# Designing a nanobody against a DUF503 protein

A histidine sits on one of the target's strands, close to a helix and an acidic loop, with a ring that can either pack against a partner or hydrogen-bond to it. The target is a DUF503 domain-containing protein from Syntrophomonadaceae, possibly just one domain of it. All structures and binding effects here are computed rather than measured.

Target: MVVIYGKVELHLPYSQSLKEKRQVVKSISDRVRKRFNISIAEVAGHNLWQASTLGFSAVAKSYAETERFVQALKETLDLHDEEAHVIDFEYDYVGPQP

Starting nanobody: EVQLVESGGGLVQPGGSLRLSCAASGYTGSLYYMGWYRQAPGKGREFVAAIREDGGTYYADSVKGRFTISRDNSKNTVYLQMNSLRAEDTAVYYCAASARGRAFIDYWGQGTQVTVSS

Backbone model:
């Protein structure tokens, strides 16, 4: 069992309201959840039109599964490259030794 | 191989100005997103400003009205005009860039020191 957790710092260049920012954040979150059993939520920047910090965590059965999760998150972010930009992406693991 | 090379850093008095430049080489095509981050001693890397290929600009709240970002698309070069500098602007300034179709910052420069001191 491995737990992955981390954060994504987003810059949302076209957003001109909280509603527009929320729509982009929701779209990203929904797409990642469709592929994996994950907790993801905005943890900072709730009142900012053009910035958001997303926190995430997931339980995986192996490090290989966490690698697929990270890839899926990166792919989803890349689909939104005209709506959001990742200015920081950090994650770490908690789990038993292999 | 893609390289980002910063220049224009230095020592300046409070209220002074500096202009940073960052030239990208070794990249085929135009870099979609270019910008600046900074890191003060003992702190994390902080967003400063960015500019897209289409000219859209984005600023951290702490620098709005004082800093202006611009780019020369023909040279893949980004500039940061820094006015009304304050002691809290002291940091190493890193150039950053990402390719079209990438949300992530794939390219980073080596950094240039900006010091604002009396």

Numbering runs sequentially along each chain and follows no antibody scheme. Mutations are always in the binder, and each design is built on and compared with the best so far, the working design.

## Design 1

Q: Evaluate Arg52→Tyr: better binder, worse binder, or equivalent?

A: A far better binder, by prediction. In CDR2, arginine packs against and hydrogen-bonds to target Tyr14. Tyrosine instead hydrogen-bonds to target His11 and packs against His11, Pro13 and His85, a patch of rings that plausibly suits an aromatic partner. Nearby, binder Tyr58 trades target Pro13 for Ile87. Tyr52 joins the working design.

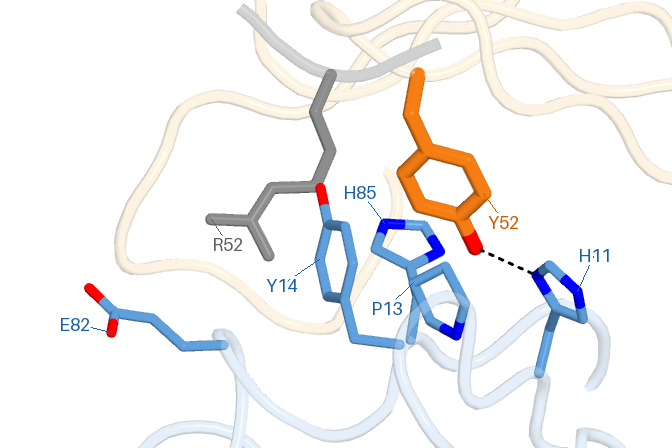
Arg52→Tyr near His11, Pro13, Tyr14 and His85, with the old side chain gray, the new one orange and target residues blue. Only one of the repeated predictions is pictured each time, with dashes for its possible hydrogen bonds; the description keeps to bonds found in a majority of the models.

## Design 2

Q: Would Tyr58→Thr make the binder better?

A: Probably not; it looks far worse. This CDR2 tyrosine lies against target His11 and Ile87, and with threonine no reliable complex is predicted. The shorter side chain presumably cannot cover that surface. Tyr58 stays.

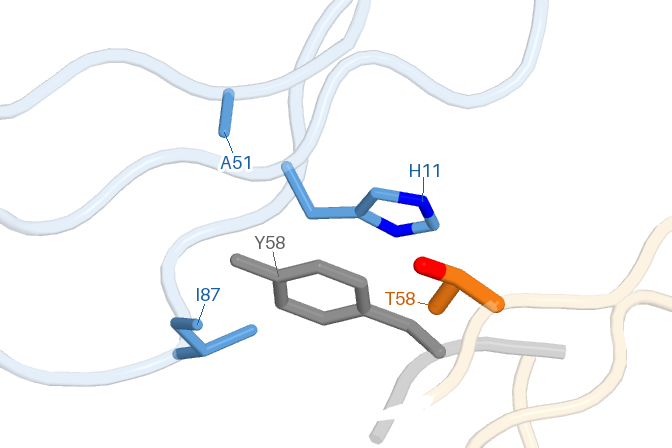
Tyr58→Thr beside target His11, Ala51 and Ile87.

## Design 3

Q: Does Tyr58→Ala push the binder's affinity up or down?

A: Sharply down, in the prediction. Again the binder finds no convincing placement, so we keep tyrosine. A polar and a nonpolar replacement fare alike, suggesting that what matters is the ring against target His11 and Ile87.

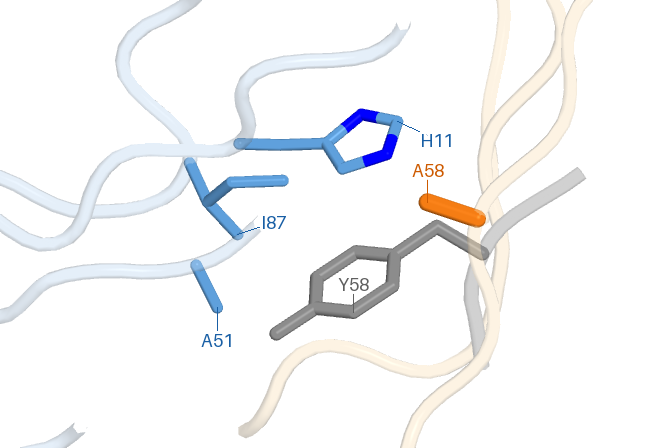
Tyr58→Ala beside target His11, Ala51 and Ile87.

## Design 4

Q: Evaluate Arg102→Tyr: better, worse, or equivalent?

A: Predicted to be far worse. This CDR3 arginine forms a salt bridge with Asp78 on the target's helix. Tyrosine cannot, and its bulky ring may also fit poorly, though the modelled complex is too uncertain to tell. Arg102 stays.

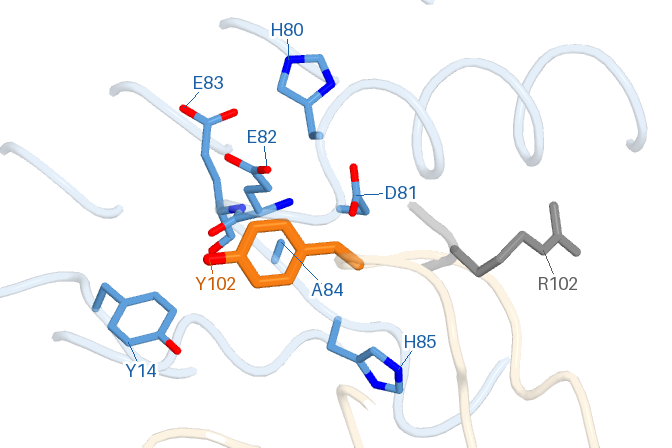
Arg102→Tyr, laid onto the earlier design's pose, near target Tyr14, Asp81, Glu82 and His85.

## Design 5

Q: Would Ala103→His improve the binder?

A: Probably not; it looks much worse. In CDR3, alanine nestles against target Leu77 and Asp81 while its backbone hydrogen-bonds to Asp78, His85 and the backbone of Val86. Histidine yields no dependable pose, perhaps because a larger side chain prevents so close an approach. Ala103 stays.

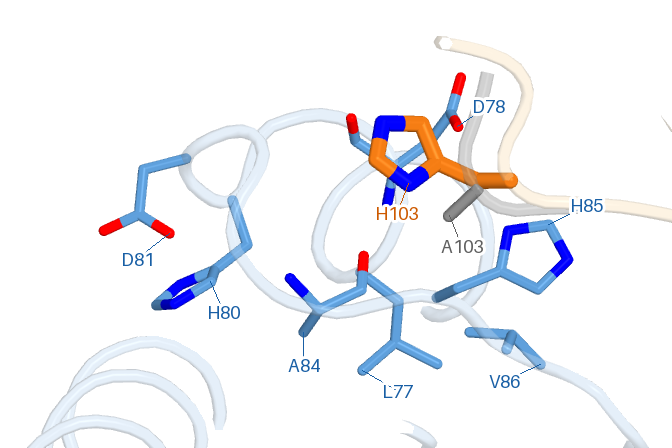
Ala103→His among target Leu77, Asp78, Asp81, His85 and Val86.

## Design 6

Q: Which way does Tyr32→Lys move affinity?

A: Up, as modelled. The CDR1 tyrosine only grazes the target around Tyr14, Asp81 and His85. Lysine forms a salt bridge with Asp81 and hydrogen-bonds to its backbone, so a positive charge seems to suit this acidic loop. Although binder Tyr37 loses its packing against target Ile87, Lys32 is carried forward.

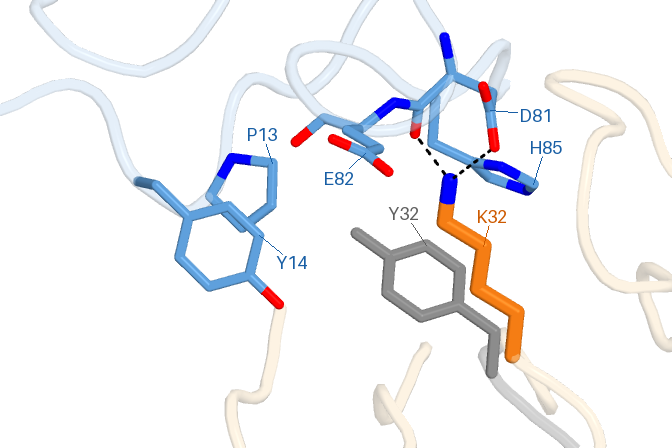
Tyr32→Lys near target Tyr14, Asp81, Glu82 and His85.

## Design 7

Q: Evaluate Tyr33→Leu/Tyr58→Phe/Ser98→Met: better, worse, or equivalent?

A: A better binder, by prediction. Leu33 in CDR1 gives up tyrosine's packing against target His85, while Met98 in CDR3 packs there in place of serine's hydrogen bond. Phe58 still covers target His11 and Ile87. Binder Tyr52 also gains a hydrogen bond to His85. The histidine's surroundings may now fit better, but this design cannot apportion the credit. All three mutations are kept.

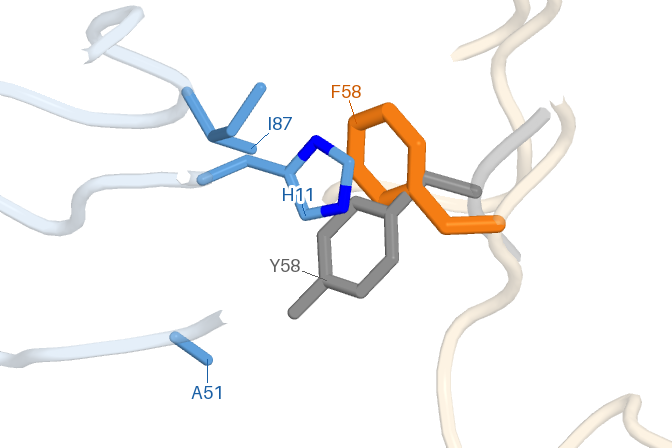
Tyr58→Phe beside target His11, Ala51 and Ile87.

## Design 8

Q: Would Tyr52→Phe/Asp54→Tyr/Ala103→Val make the binder better?

A: Probably not; it looks far worse, with no trustworthy complex. Phe52 lacks the hydroxyl for hydrogen bonds to target His11 and His85, and Val103 may crowd the close approach to target Val86. Asp54, in CDR2, only brushes target Tyr14 beforehand. The cause is not isolated, and none of the three is kept.

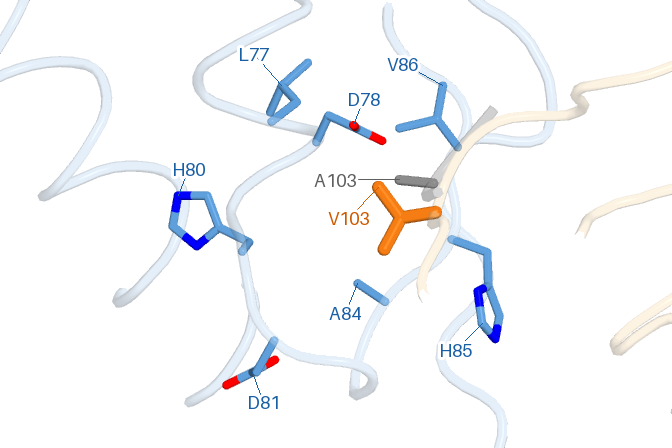
Ala103→Val among target Leu77, Asp78, Asp81, His85 and Val86.

## Design 9

Q: What is your view of Gly56→Ser: affinity up or down?

A: Neither direction, the prediction suggests. At this CDR2 position, neither residue makes lasting contact with the target, so the hydroxyl apparently has nothing to engage. Gly56 stays.

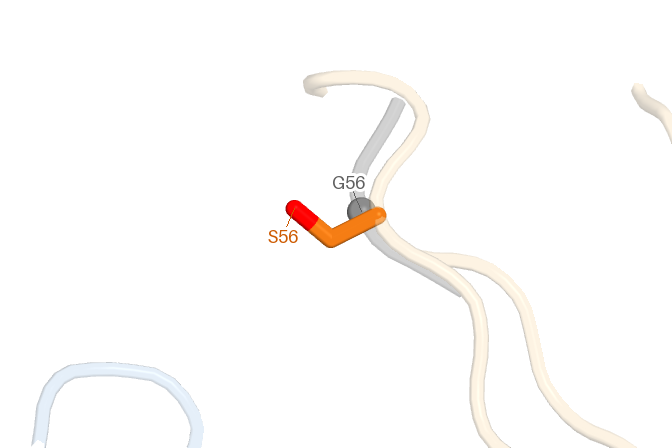
Gly56→Ser, with no target residue close enough to draw.

## Design 10

Q: Evaluate Phe104→Leu: better, worse, or equivalent?

A: A worse binder, as computed. The CDR3 phenylalanine spans the target's helix (Lys74, Leu77, Asp78) and strand (Val86, Phe89). Leucine loses Leu77 and Asp78, although binder Ala103 picks up Leu77. Being hydrophobic seems insufficient without the ring's breadth, and Phe104 stays.

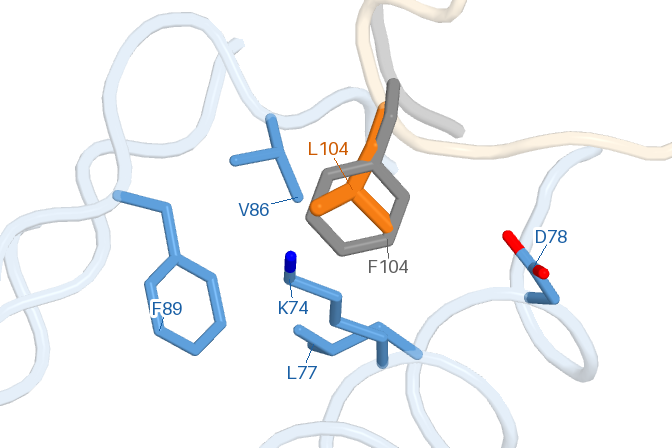
Phe104→Leu among target Lys74, Leu77, Asp78, Val86 and Phe89.

## Design 11

Q: Would Ser30→Ile improve the binder?

A: Probably not; it looks unchanged. This CDR1 position has no steady partner on the target before or after, so the added hydrophobic bulk likely goes unused. Ser30 stays.

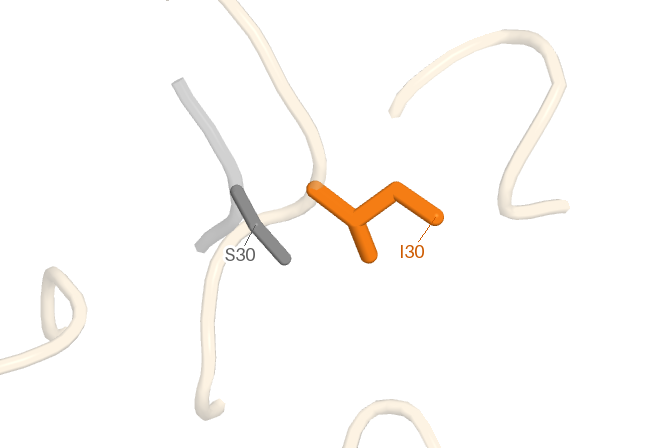
Ser30→Ile, with no target residue within drawing range.

## Design 12

Q: Does Asp54→Ser push affinity up or down?

A: Neither, by prediction. Aspartate's faint contact with target Tyr14 disappears with serine, suggesting that it contributes little. We keep Asp54.

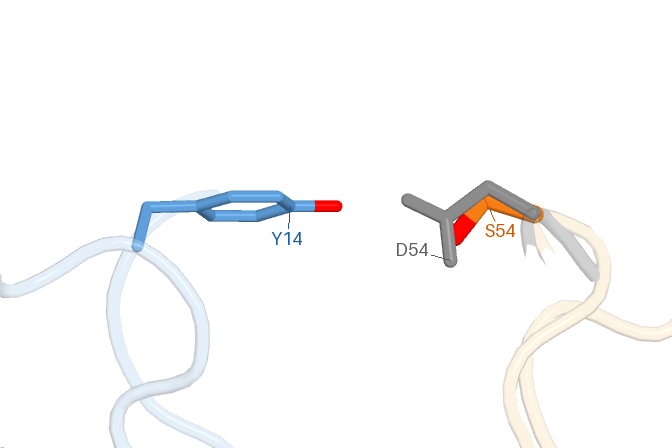
Asp54→Ser near target Tyr14.

## Design 13

Q: Evaluate Arg102→Pro: better, worse, or equivalent?

A: Predicted to be far worse, with no credible pose. Proline removes the salt bridge to target Asp78. It also constrains the backbone, which may disturb the hydrogen bonds that neighboring binder Ala103 makes to the target. Arg102 stays.

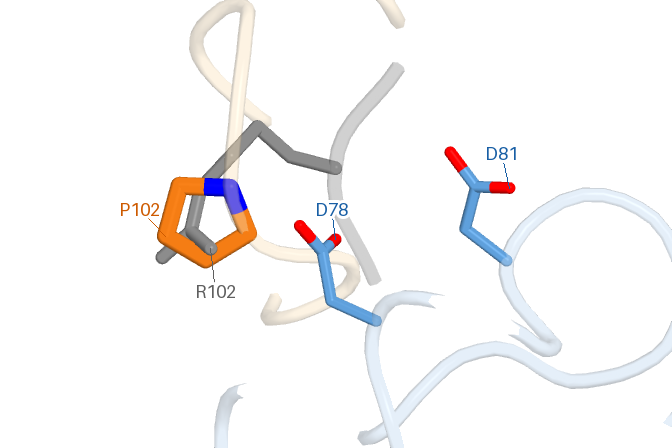
Arg102→Pro near target Asp78 and Asp81.

## Design 14

Q: Would Ile105→Phe make the binder better?

A: Probably, yes: predicted binding improves. The CDR3 isoleucine just skims target Val86, and phenylalanine skims Val86 and Ile87. Such light contacts do not explain the gain. Phe105 joins the working design.

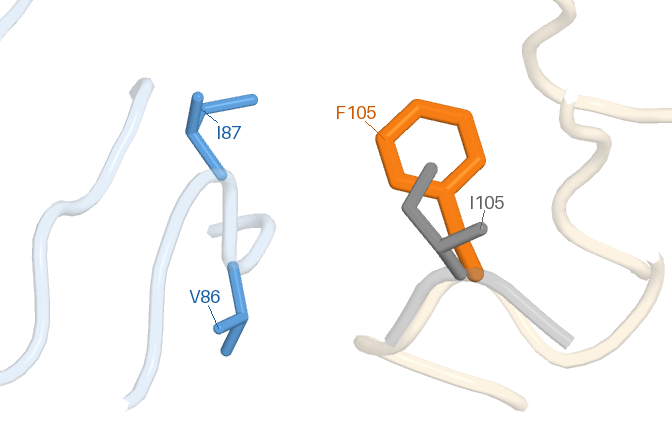
Ile105→Phe near target Val86 and Ile87.

## Design 15

Q: Which way does Phe58→Tyr move affinity?

A: Neither way, it seems from the prediction. Both rings rest on target His11 and Ile87, and binder Asp54 gains a hydrogen bond to target Tyr14 without evident benefit. The hydroxyl appears optional, so the gain in design 7 more likely comes from position 33, 98 or both. Phe58 stays.

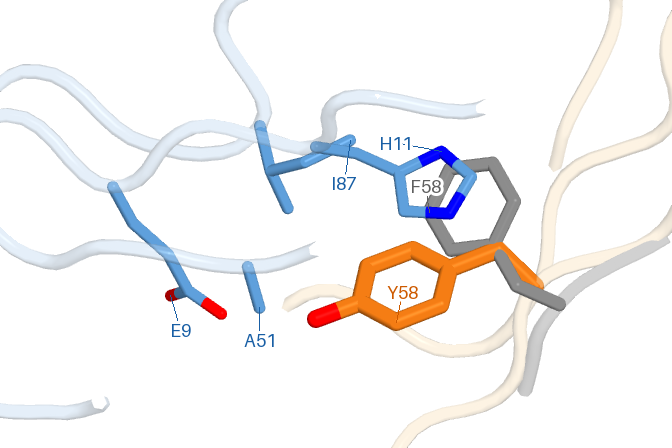
Phe58→Tyr near target Glu9, His11, Ala51 and Ile87.

## Design 16

Q: Evaluate Arg102→Glu: better, worse, or equivalent?

A: A worse binder, as modelled. Arginine packs against target Asp78 and pairs with its charge, whereas glutamate hardly reaches Asp78 or Asp81 and probably repels them. Yet the drop is smaller than with tyrosine or proline, suggesting that those cost more than the salt bridge alone. Arg102 stays.

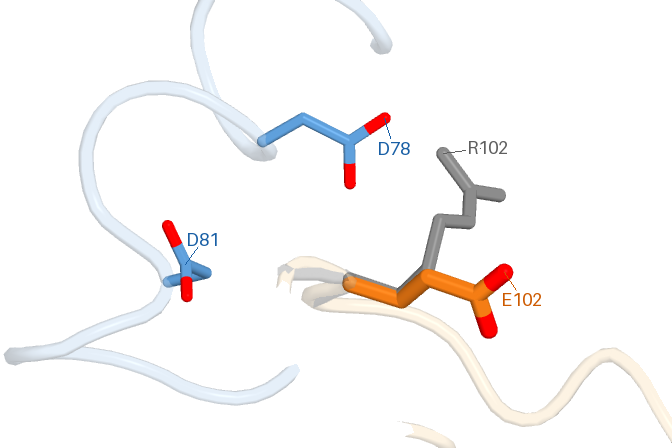
Arg102→Glu near target Asp78 and Asp81.

## Design 17

Q: Would Asp54→Tyr improve the binder?

A: Probably not; it looks unchanged. Aspartate lightly touches target Tyr14, and tyrosine finds no stable contact. This points to the mutations at 52 or 103 as the likelier trouble in design 8. Asp54 stays.

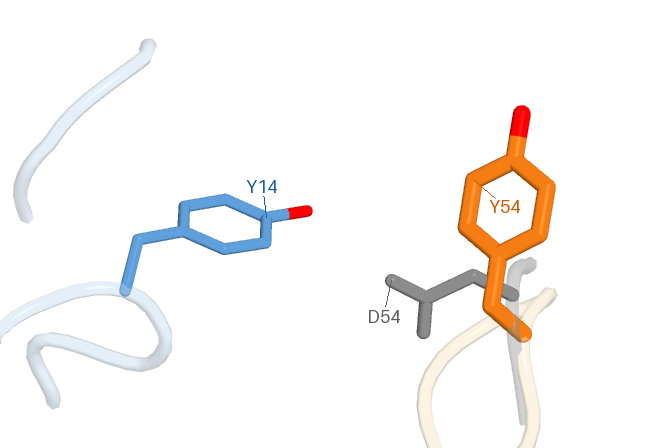
Asp54→Tyr near target Tyr14.

## Design 18

Q: Does Asp54→Gly push affinity up or down?

A: Neither direction, as computed. The marginal contact with target Tyr14 goes. With serine, tyrosine and glycine all tolerated, this side chain appears unimportant at the interface. Asp54 stays.

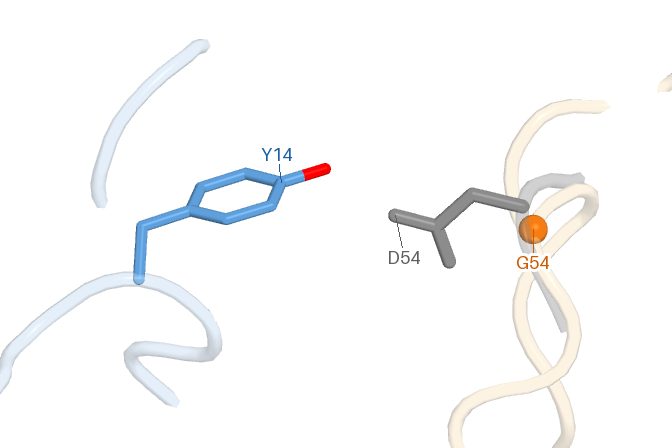
Asp54→Gly near target Tyr14.

## The final design

The best overall is design 14, carrying Tyr32→Lys/Tyr33→Leu/Arg52→Tyr/Tyr58→Phe/Ser98→Met/Ile105→Phe. It is predicted to bind far better than the starting nanobody, with a confidently modelled interface.

Final nanobody: EVQLVESGGGLVQPGGSLRLSCAASGYTGSLKLMGWYRQAPGKGREFVAAIYEDGGTFYADSVKGRFTISRDNSKNTVYLQMNSLRAEDTAVYYCAAMARGRAFFDYWGQGTQVTVSS

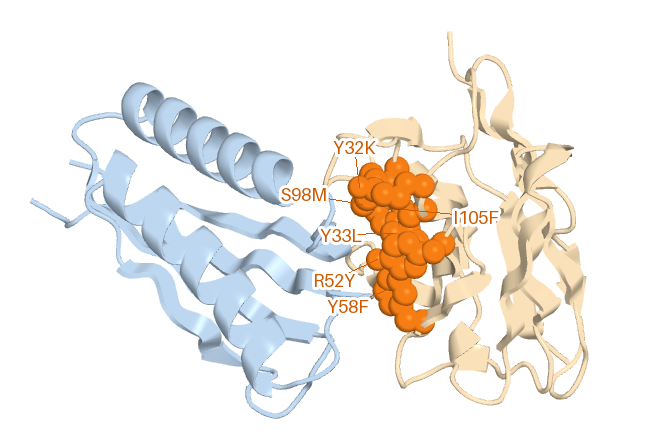
The whole final complex, with the target pale blue, the binder pale orange and side chains that differ from the start as orange spheres.

## What this target wants

On the target's strands, the predictions favor aromatic partners: tyrosine at binder position 52 against His11, His85 and nearby Pro13, and phenylalanine or tyrosine at 58 over His11 and Ile87. Binder Met98 also packs against His85, though its benefit is not separated from that of Leu33.

Between helix and strand, they favor a small alanine at 103, whose backbone pairs with target Val86, and a broad phenylalanine at 104. Phenylalanine is also preferred to isoleucine at 105, for unclear reasons. The target's acidic residues call for positive charge, with binder Lys32 meeting Asp81 and Arg102 meeting Asp78.

The predictions argue against small side chains at 58, bulk at 103, shrinking 104 to leucine, and tyrosine, proline or glutamate at 102. The mutations tried at binder positions 30, 54 and 56 make little predicted difference on their own.